Designing a minibinder against a Lactococcus lactis HEPN domain protein

An aspartate surrounded largely by lysines is the most distinctive residue of this site on the MAE-28990/MAE-18760-like HEPN domain-containing protein from Lactococcus lactis. The design facing it is a helical minibinder of 86 residues. All structures and outcomes here come from computer prediction, with no assay behind them.

Target sequence, possibly one domain of the protein: MEQFDTENYLKSKIEIHKFCNFLINIDQSVNDIVVSGFNIGKTEFSKNILKTLKSNAILMMYNLVESTLNSCFQYYYDNFESSYDEMDDNIRKLWVKYSARQTVDKKFADKAFEMLDNVLVKQKINLDFKYFELSGNADYKVVKRLLEEHSINYNPATLGKLGKYLADIKNKRNDLAHGLKSFEDTCQNMSVNDIVSYKKLVIKCMDYVIGSINKTVQSFED

Starting binder: MIKISDYDLSNKEDVEKLFEALIEEQKKGNEDAVIDVIDEAYDSQGKKGVLRLYNVGADMFAAVDDDEIEDFIEDILLIIAEKLTQ

Here is the predicted structure of the unmutated complex.
């Protein structure tokens, strides 16, 4: 069984951490930024740019969430194989839902007959990642729904605590992406400490989701 | 001084004990010692061994309620992440 490749997630985690450290340094600076004897950032200028950089941190967090969830479920689908009689009811419903989308290409009766044959002969069934949809909507409710739909065990109190900022991150990203708010305005009411708190919980949440999915996928070999 | 040879990294309890020892070194400000242990784990067991250490630490990170200990865990996980992505 292939292990989940977390390299892209870990790179993104390091990038966000370094970016947040840069924000802290700017927020705490009382001196101009000088490189090789040239002043490249007066304190007033640095404080103004900080407003924009907080919004960039939010974009980085949302991108990490969406990319990590896509990678996790790609990994789940790549390793999932089961006959209908061995599936959890949630997975059966998911397979039927995805199979119903295929009837656009086939007569309903032919598809239904094929599905019944597959059940009766205990055909090994895969889930098609083509029908997995996440784009632009990754928040706490979506994460919870995805874990439950795929019969992935998790602690609801833990996920609720760790994922409490995901909706706000998504909404701010949407405001920025659709031009509804400027980069300076979107996070103006957030301190750098607030941004760091968001980053910490987002990272804990993604580590928790990865761990939950890894545990489930490893159980497929049992 | 932490020695990787004192721990069986295929045993979850040993990996937990190793991670707890790393937290104590980080608490003392001995980050160089933490880096050296992670380098030794990588040299002896590759990415697989270091990933086990990361996964145990991530579980601790999700469960911890103490802000100071949480910060030490986060710092160690970042050191491990840098090793895994070099």
């Amino acid at each position: 069984m292939e292990q989940f490749d977390t390299e892209n997630y870990l790179k993104s985690k390091i990038e966000i951490h370094k970016f947040c450290n840069f924000l802290i340094n700017i927020d705490q600076s009382v001196n101009d930024i000088v490189v090789s004897g040239f002043n490249i950032g007066k304190t007033e200028f640095s404080k103004n740019i900080l407003k924009t950089l907080k919004s960039n941190a939010i974009l980085m967090m949302y991108n990490l969430v969406e990319s990590t969830l896509n990678s996790c479920f790609q990994y789940y689908y790549d390793n999932f194989e089961s006959s209908y009689d061995e599936m959890d009811d949630n997975i059966r419903k998911l397979w039927v839902k995805y199979s119903a989308r295929q009837t656009v290409d086939k007569k309903f009766a032919d598809k239904a007959f094929e599905m019944l044959d597959n059940v009766l002969v205990k055909q090994k069934i895969n889930l098609d990642f083509k029908y997995f949809e996440l784009s632009g909507n990754a928040d706490y409710k979506v994460v919870k729904r995805l874990l439950e739909e795929h019969s992935i065990n998790y602690n609801p109190a833990t996920l609720g605590k760790l994922g409490k900022y995901l909706a706000d991150i998504k909404n701010k990203r949407n405001d920025l992406a659709h031009g509804l708010k400027s980069f300076e305005d979107t996070c103006q009411n957030m301190s750098v400490n607030d941004i760091v708190s968001y980053k910490k919980l987002v990272i804990k949440c993604m580590d928790y989701v990865i761990g939950s999915i890894n545990k489930t996928v490893q159980s497929f070999e049992d | 001084m932490i020695k990787i040879s004192d721990y069986d990294l295929s045993n979850k309890e040993d990996v937990e004990k190793l991670f707890e020892a790393l937290i104590e070194e980080q608490k003392k400000g001995n980050e160089d010692a933490v880096i050296d242990v992670i380098d030794e784990a990588y040299d002896s067991q590759g990415k697989k061994g270091v990933l086990r250490l990361y996964n145990v630490g991530a579980d601790m990170f999700a469960a911890v309620d103490d802000d100071e200990i949480e910060d030490f865990i986060e710092d160690i996980l970042l050191i491990i992440a840098e090793k895994l992505t070099q």

That aspartate is target D207. Binder helix 3 lies against it, while helix 4 runs from target K199, K200 and K204 to a hydrophobic patch at target L10 and I14. Each variant is built on the running best and compared with it, and its substitutions carry forward only if it comes out ahead.

The first variant combines L77K and E82Q in helix 4, where L77 grazes target K13 and E82 rests against target I14. It is predicted to bind worse. Q82 keeps the I14 contact, and K77 forms a salt bridge with target D207 but also sits near the positive K13. That repulsion may outweigh the new pairing, although neither substitution is tested alone.

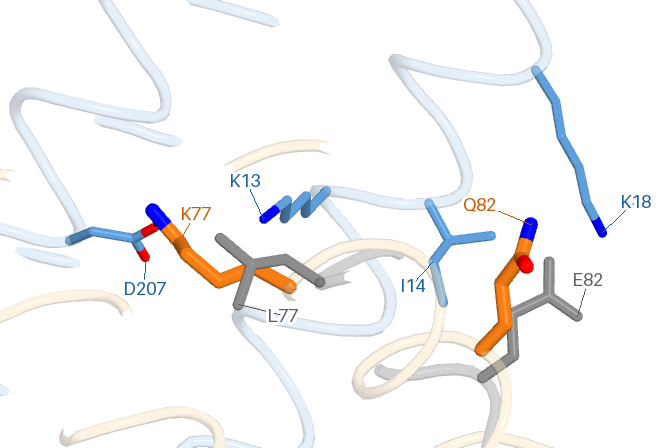
L77K and E82Q with target K13, I14, K18 and D207, showing old side chains in gray, new ones in orange and target residues in blue. Each close-up shows one of several predicted models, with close polar atoms joined by dashes; the discussion ignores those that don't recur across predictions.

L51Q changes a helix 3 leucine that leans on target Q3. This variant outperforms the starting design in silico and becomes the running best. Q51 makes a hydrogen bond to target T6, which suggests that an amide suits this polar part of the site better than a hydrocarbon does.

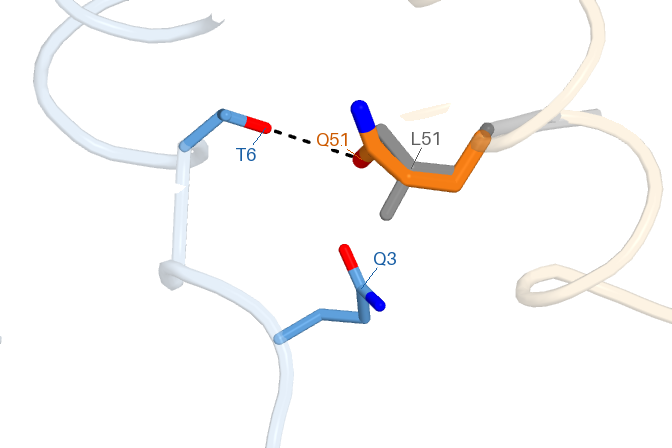
L51Q with target Q3 and T6.

E70D shortens a helix 4 glutamate that lies against target K200 and K204 and forms salt bridges with both. The substitution is predicted to be harmless but no real help, so E70 stays. D70 gives up the packing against K204 while keeping both salt bridges, so charge probably matters more here than length.

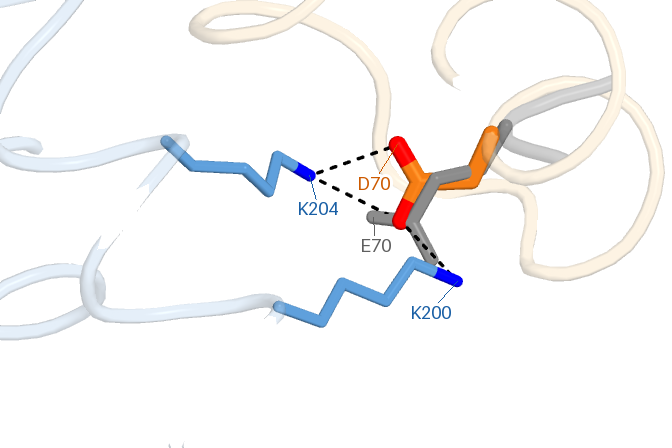
E70D with target K200 and K204.

E70L replaces the same lysine-paired glutamate with a hydrophobic side chain. It is expected to reduce affinity. L70 finds no lasting partner, and the binder shifts, with Y54 and A58 losing their packing against target D207 and Q51 its bond to target T6. The acid at position 70 plausibly helps hold the whole binder in register.

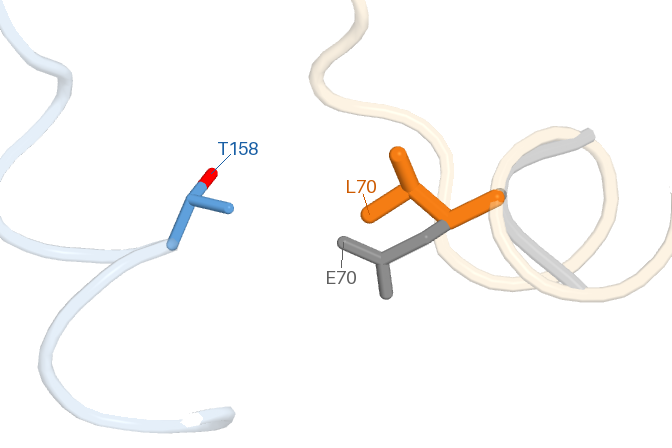
E70L with target T158, the old binder overlaid on the new pose.

In helix 3, A58R puts an arginine in place of the alanine that sits against target D207. The variant is predicted to bind far worse. Although the charges are opposite, R58 touches D207 without forming a salt bridge. Binder Y54 loses its packing there, and the links from binder Q51 to target T6 and binder D59 to target K215 also go. The likely trouble is a long side chain in a space sized for a methyl group.

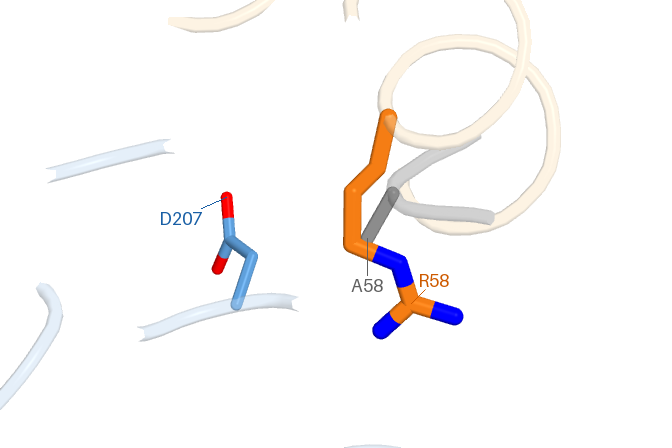
A58R with target D207.

E74I exchanges the helix 4 glutamate that pairs with target K199 for an isoleucine. It underperforms severely in silico. The binder can no longer be placed reliably on the target, so there are no new contacts to read. A reasonable guess is that a greasy, uncharged residue is a poor match for the nearby lysines.

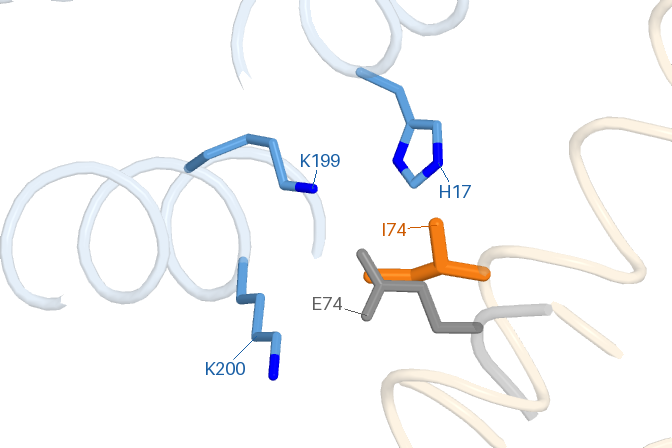
E74I with target H17, K199 and K200.

F61W enlarges a helix 3 aromatic that contacts target K204 through both packing and a backbone hydrogen bond. This is expected to enhance affinity, and W61 joins Q51 in the running best. Tryptophan keeps those interactions and extends over target K200 and I203. Lysines have long hydrocarbon stems, and covering them and the isoleucine with a broader ring probably explains the gain. Elsewhere, binder K47 picks up a salt bridge with target E7, while binder D59, A62 and D65 lose contacts.

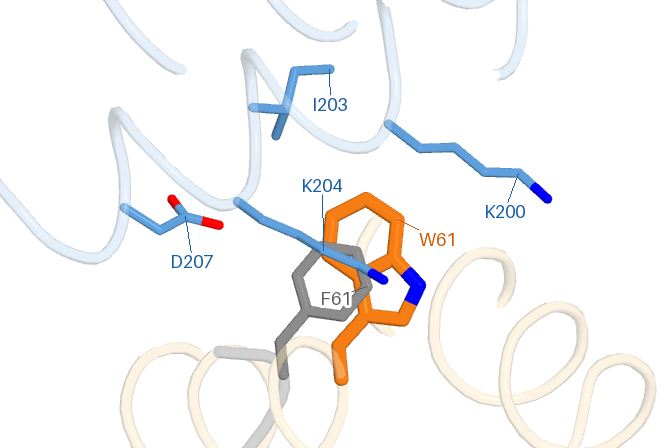
F61W with target K200, I203, K204 and D207.

E74D takes one methylene out of the acid paired with target K199. Predicted binding is about the same, and E74 is retained. D74 has no persistent contact with the target, so that particular salt bridge appears dispensable. A negative charge near the lysines may be enough, though contacts gained by binder N55, D59 and A62 could also compensate.

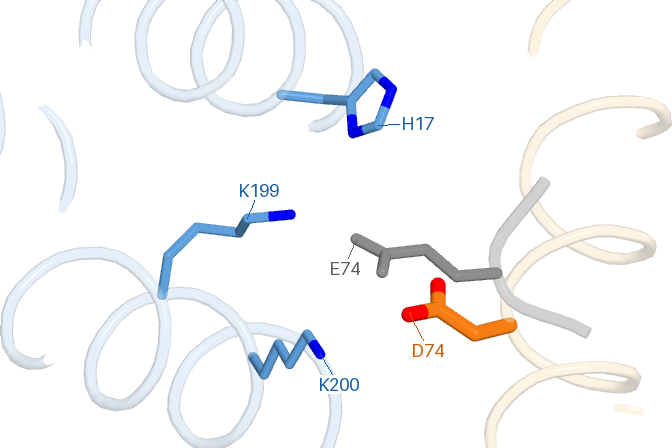
E74D with target H17, K199 and K200.

A58I and E74S come together, changing the alanine against target D207 and the glutamate paired with target K199. The combination is predicted to be very harmful. No trustworthy bound arrangement emerges. Crowding at 58 and loss of charge at 74 would both fit the earlier variants, but their shares cannot be separated.

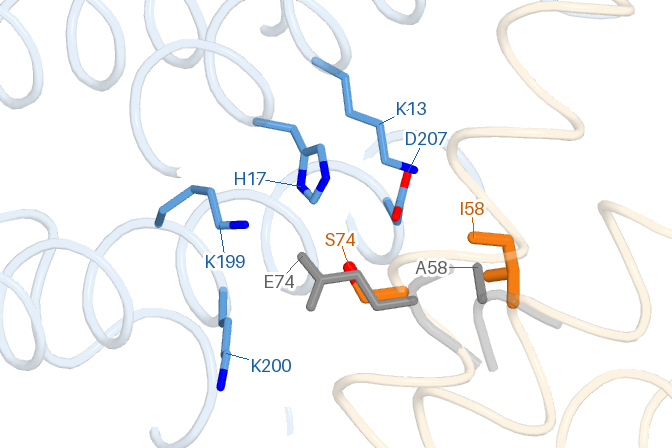
A58I and E74S with target K13, H17, K199, K200 and D207.

A33I alters a helix 2 alanine that makes no regular contact with the target. The variant underperforms in silico. I33 does not engage the target either, and the scattered contact changes elsewhere do not explain the result. The extra bulk might disturb how the binder's own helices fit together.

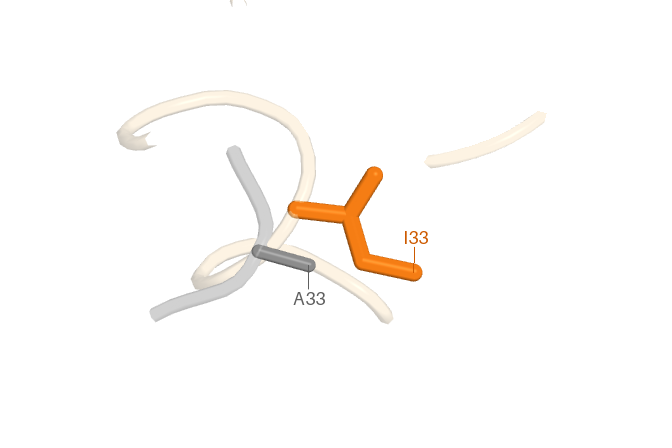
A33I, with no target residue near enough to draw.

Near the end of helix 4, T85V swaps a hydroxyl for a methyl on a residue touching target E7, L10 and K11. Affinity is expected to stay about level, so the running best keeps T85. V85 holds the same neighbors and adds target I14. The two side chains are similar in shape, which probably lets either one fit.

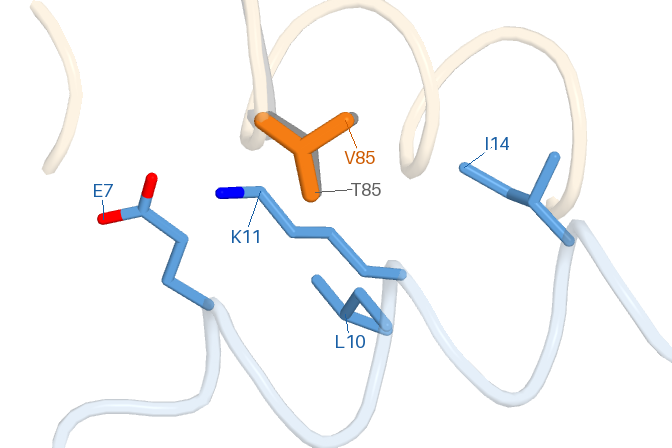
T85V with target E7, L10, K11 and I14.

E74Q turns the acid that pairs with target K199 into an amide of nearly the same size. It is predicted to bind worse. Q74 only brushes target K199 and K200. Since the shorter aspartate is tolerated and the neutral glutamine is not, charge looks like the property that counts at this position.

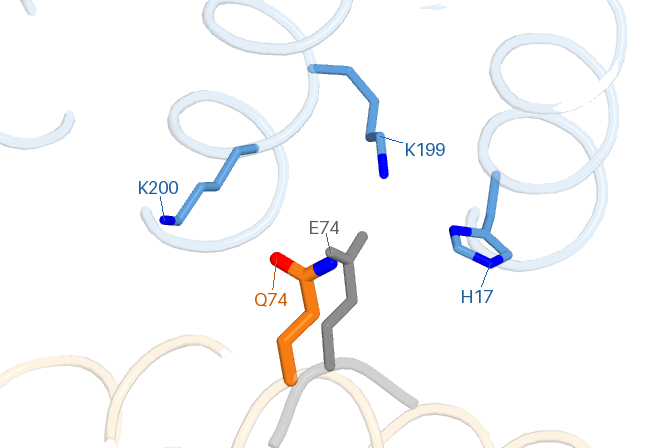
E74Q with target H17, K199 and K200.

A81L enlarges a helix 4 alanine nestled against target L10 and I14. It is expected to reduce affinity sharply. L81 touches both and reaches target K13 too, but binder Y54 comes off target L10, and binder K47 and Q51 lose their polar links to target E7 and T6. The leucine seems to act as a wedge, gaining contact for itself at the expense of the surrounding interface.

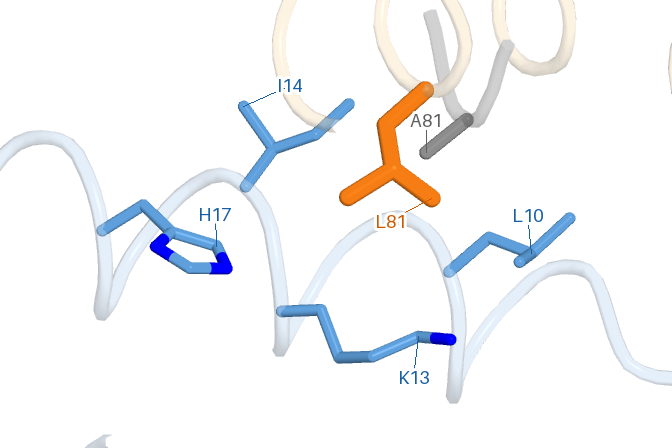
A81L with target L10, K13, I14 and H17.

The next variant pairs Y54L with E82D. In helix 3, Y54 lies against target L10 and D207 and hydrogen bonds to target K13 and D207, while E82 in helix 4 rests on target I14. Predicted binding is much worse. L54 keeps only the L10 contact, D82 hardly reaches I14, and binder A58 parts from D207. Losing a tyrosine that ties together two stretches of the target is the likelier cause, though E82D may contribute.

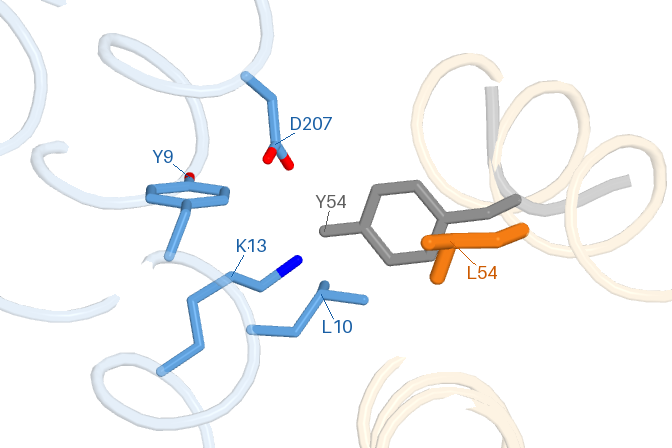
Y54L with target Y9, L10, K13 and D207.

E74V and L78F change successive turns of helix 4, where E74 pairs with target K199 and L78 sits against target I14 and H17. This variant underperforms by a wide margin in silico, and the prediction settles on no dependable complex. Removing the acid could be sufficient, as with E74I, so little can be concluded about phenylalanine at 78.

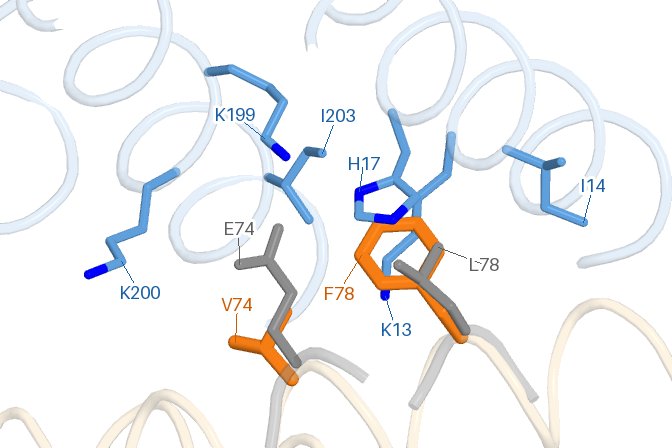
L78F and E74V with target K13, I14, H17, K199, K200 and I203.

E70R with L78N reverses the charge paired with target K204 and puts a polar residue where leucine meets target I14 and H17. Together they are predicted to be highly harmful. The binder's placement is too uncertain to give contacts. Arginine would plausibly repel the lysines, and asparagine would cover the isoleucine poorly, but either effect could dominate.

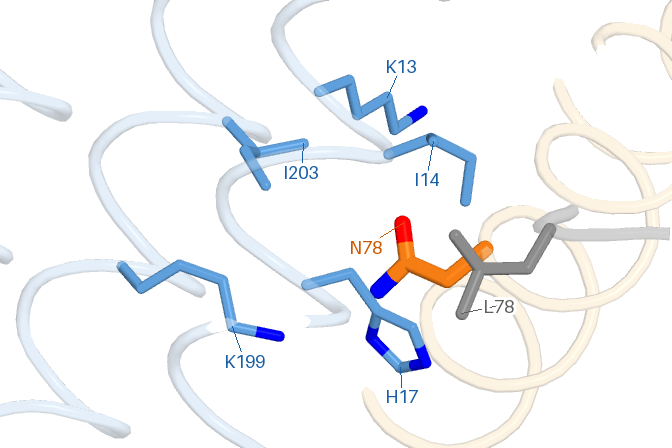
L78N with target K13, I14, H17, K199 and I203.

Another variant combines E70D and T85V. In the running best, E70 forms a salt bridge with target K204, and T85 touches target E7, L10 and K11. The pair is predicted to be helpful, and both substitutions are kept. D70 pairs with target K200 as well as K204, while V85 rests on L10 and K11. Binder D59 and A62 regain target K215 and Y208, and binder K47 lets go of E7. Each substitution makes little difference alone, so small gains may be adding up. Alternatively, D70 may benefit from W61, which is absent from the earlier E70D variant.

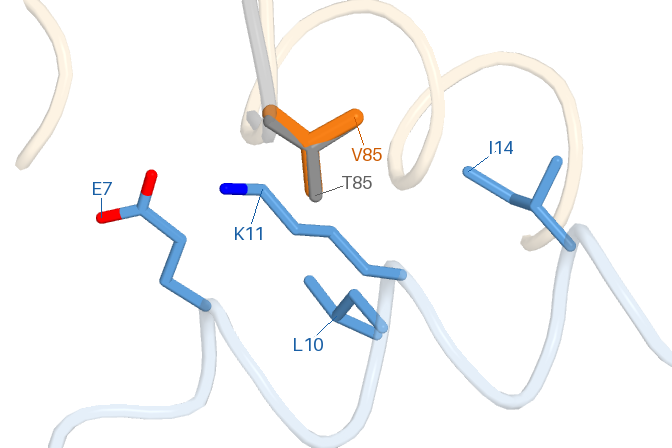
T85V with target E7, L10, K11 and I14.

The best design overall carries L51Q, F61W, E70D and T85V. It is predicted to bind far better than the starting design, and its interface is modelled with confidence.

Final binder: MIKISDYDLSNKEDVEKLFEALIEEQKKGNEDAVIDVIDEAYDSQGKKGVQRLYNVGADMWAAVDDDEIDDFIEDILLIIAEKLVQ

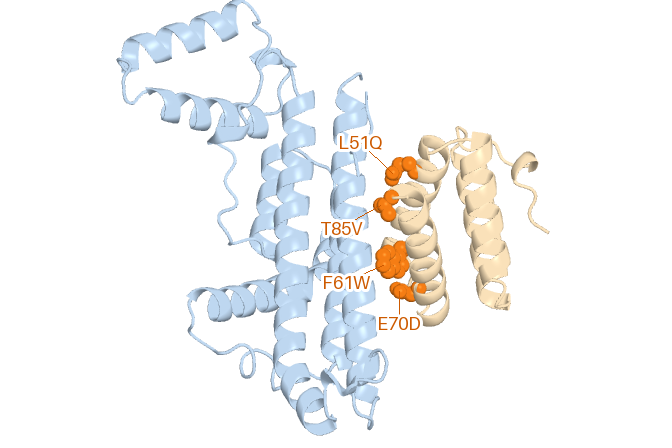
The whole final complex, with the target in pale blue, the binder in pale orange and the side chains that differ from the start as orange spheres.

Against this target, the predictions favor a binder that presents acids to target K199, K200 and K204, supplied here by D70, D71 and E74. Either aspartate or glutamate is tolerated at binder positions 70 and 74, whereas every variant that removes one of those charges fares worse. Beside them, a broad aromatic at binder position 61, tryptophan in preference to phenylalanine, covers target I203 and the lysine stems.

Further along helix 3, the predictions favor glutamine at 51 for a hydrogen bond to target T6. They also support keeping Y54 between target K13 and D207, though that evidence comes from a double substitution. The patch at target L10 and I14 is covered largely by binder L78, A81 and L84, with valine or threonine fitting at 85.

Binder positions 58 and 81 appear to need small side chains, even where a neighboring target charge or hydrophobic surface seems to invite something larger. Besides bulk at those positions, the predictions argue against neutral or positive residues at 70, neutral ones at 74, isoleucine at 33 and, more tentatively, a lysine at 77 next to target K13.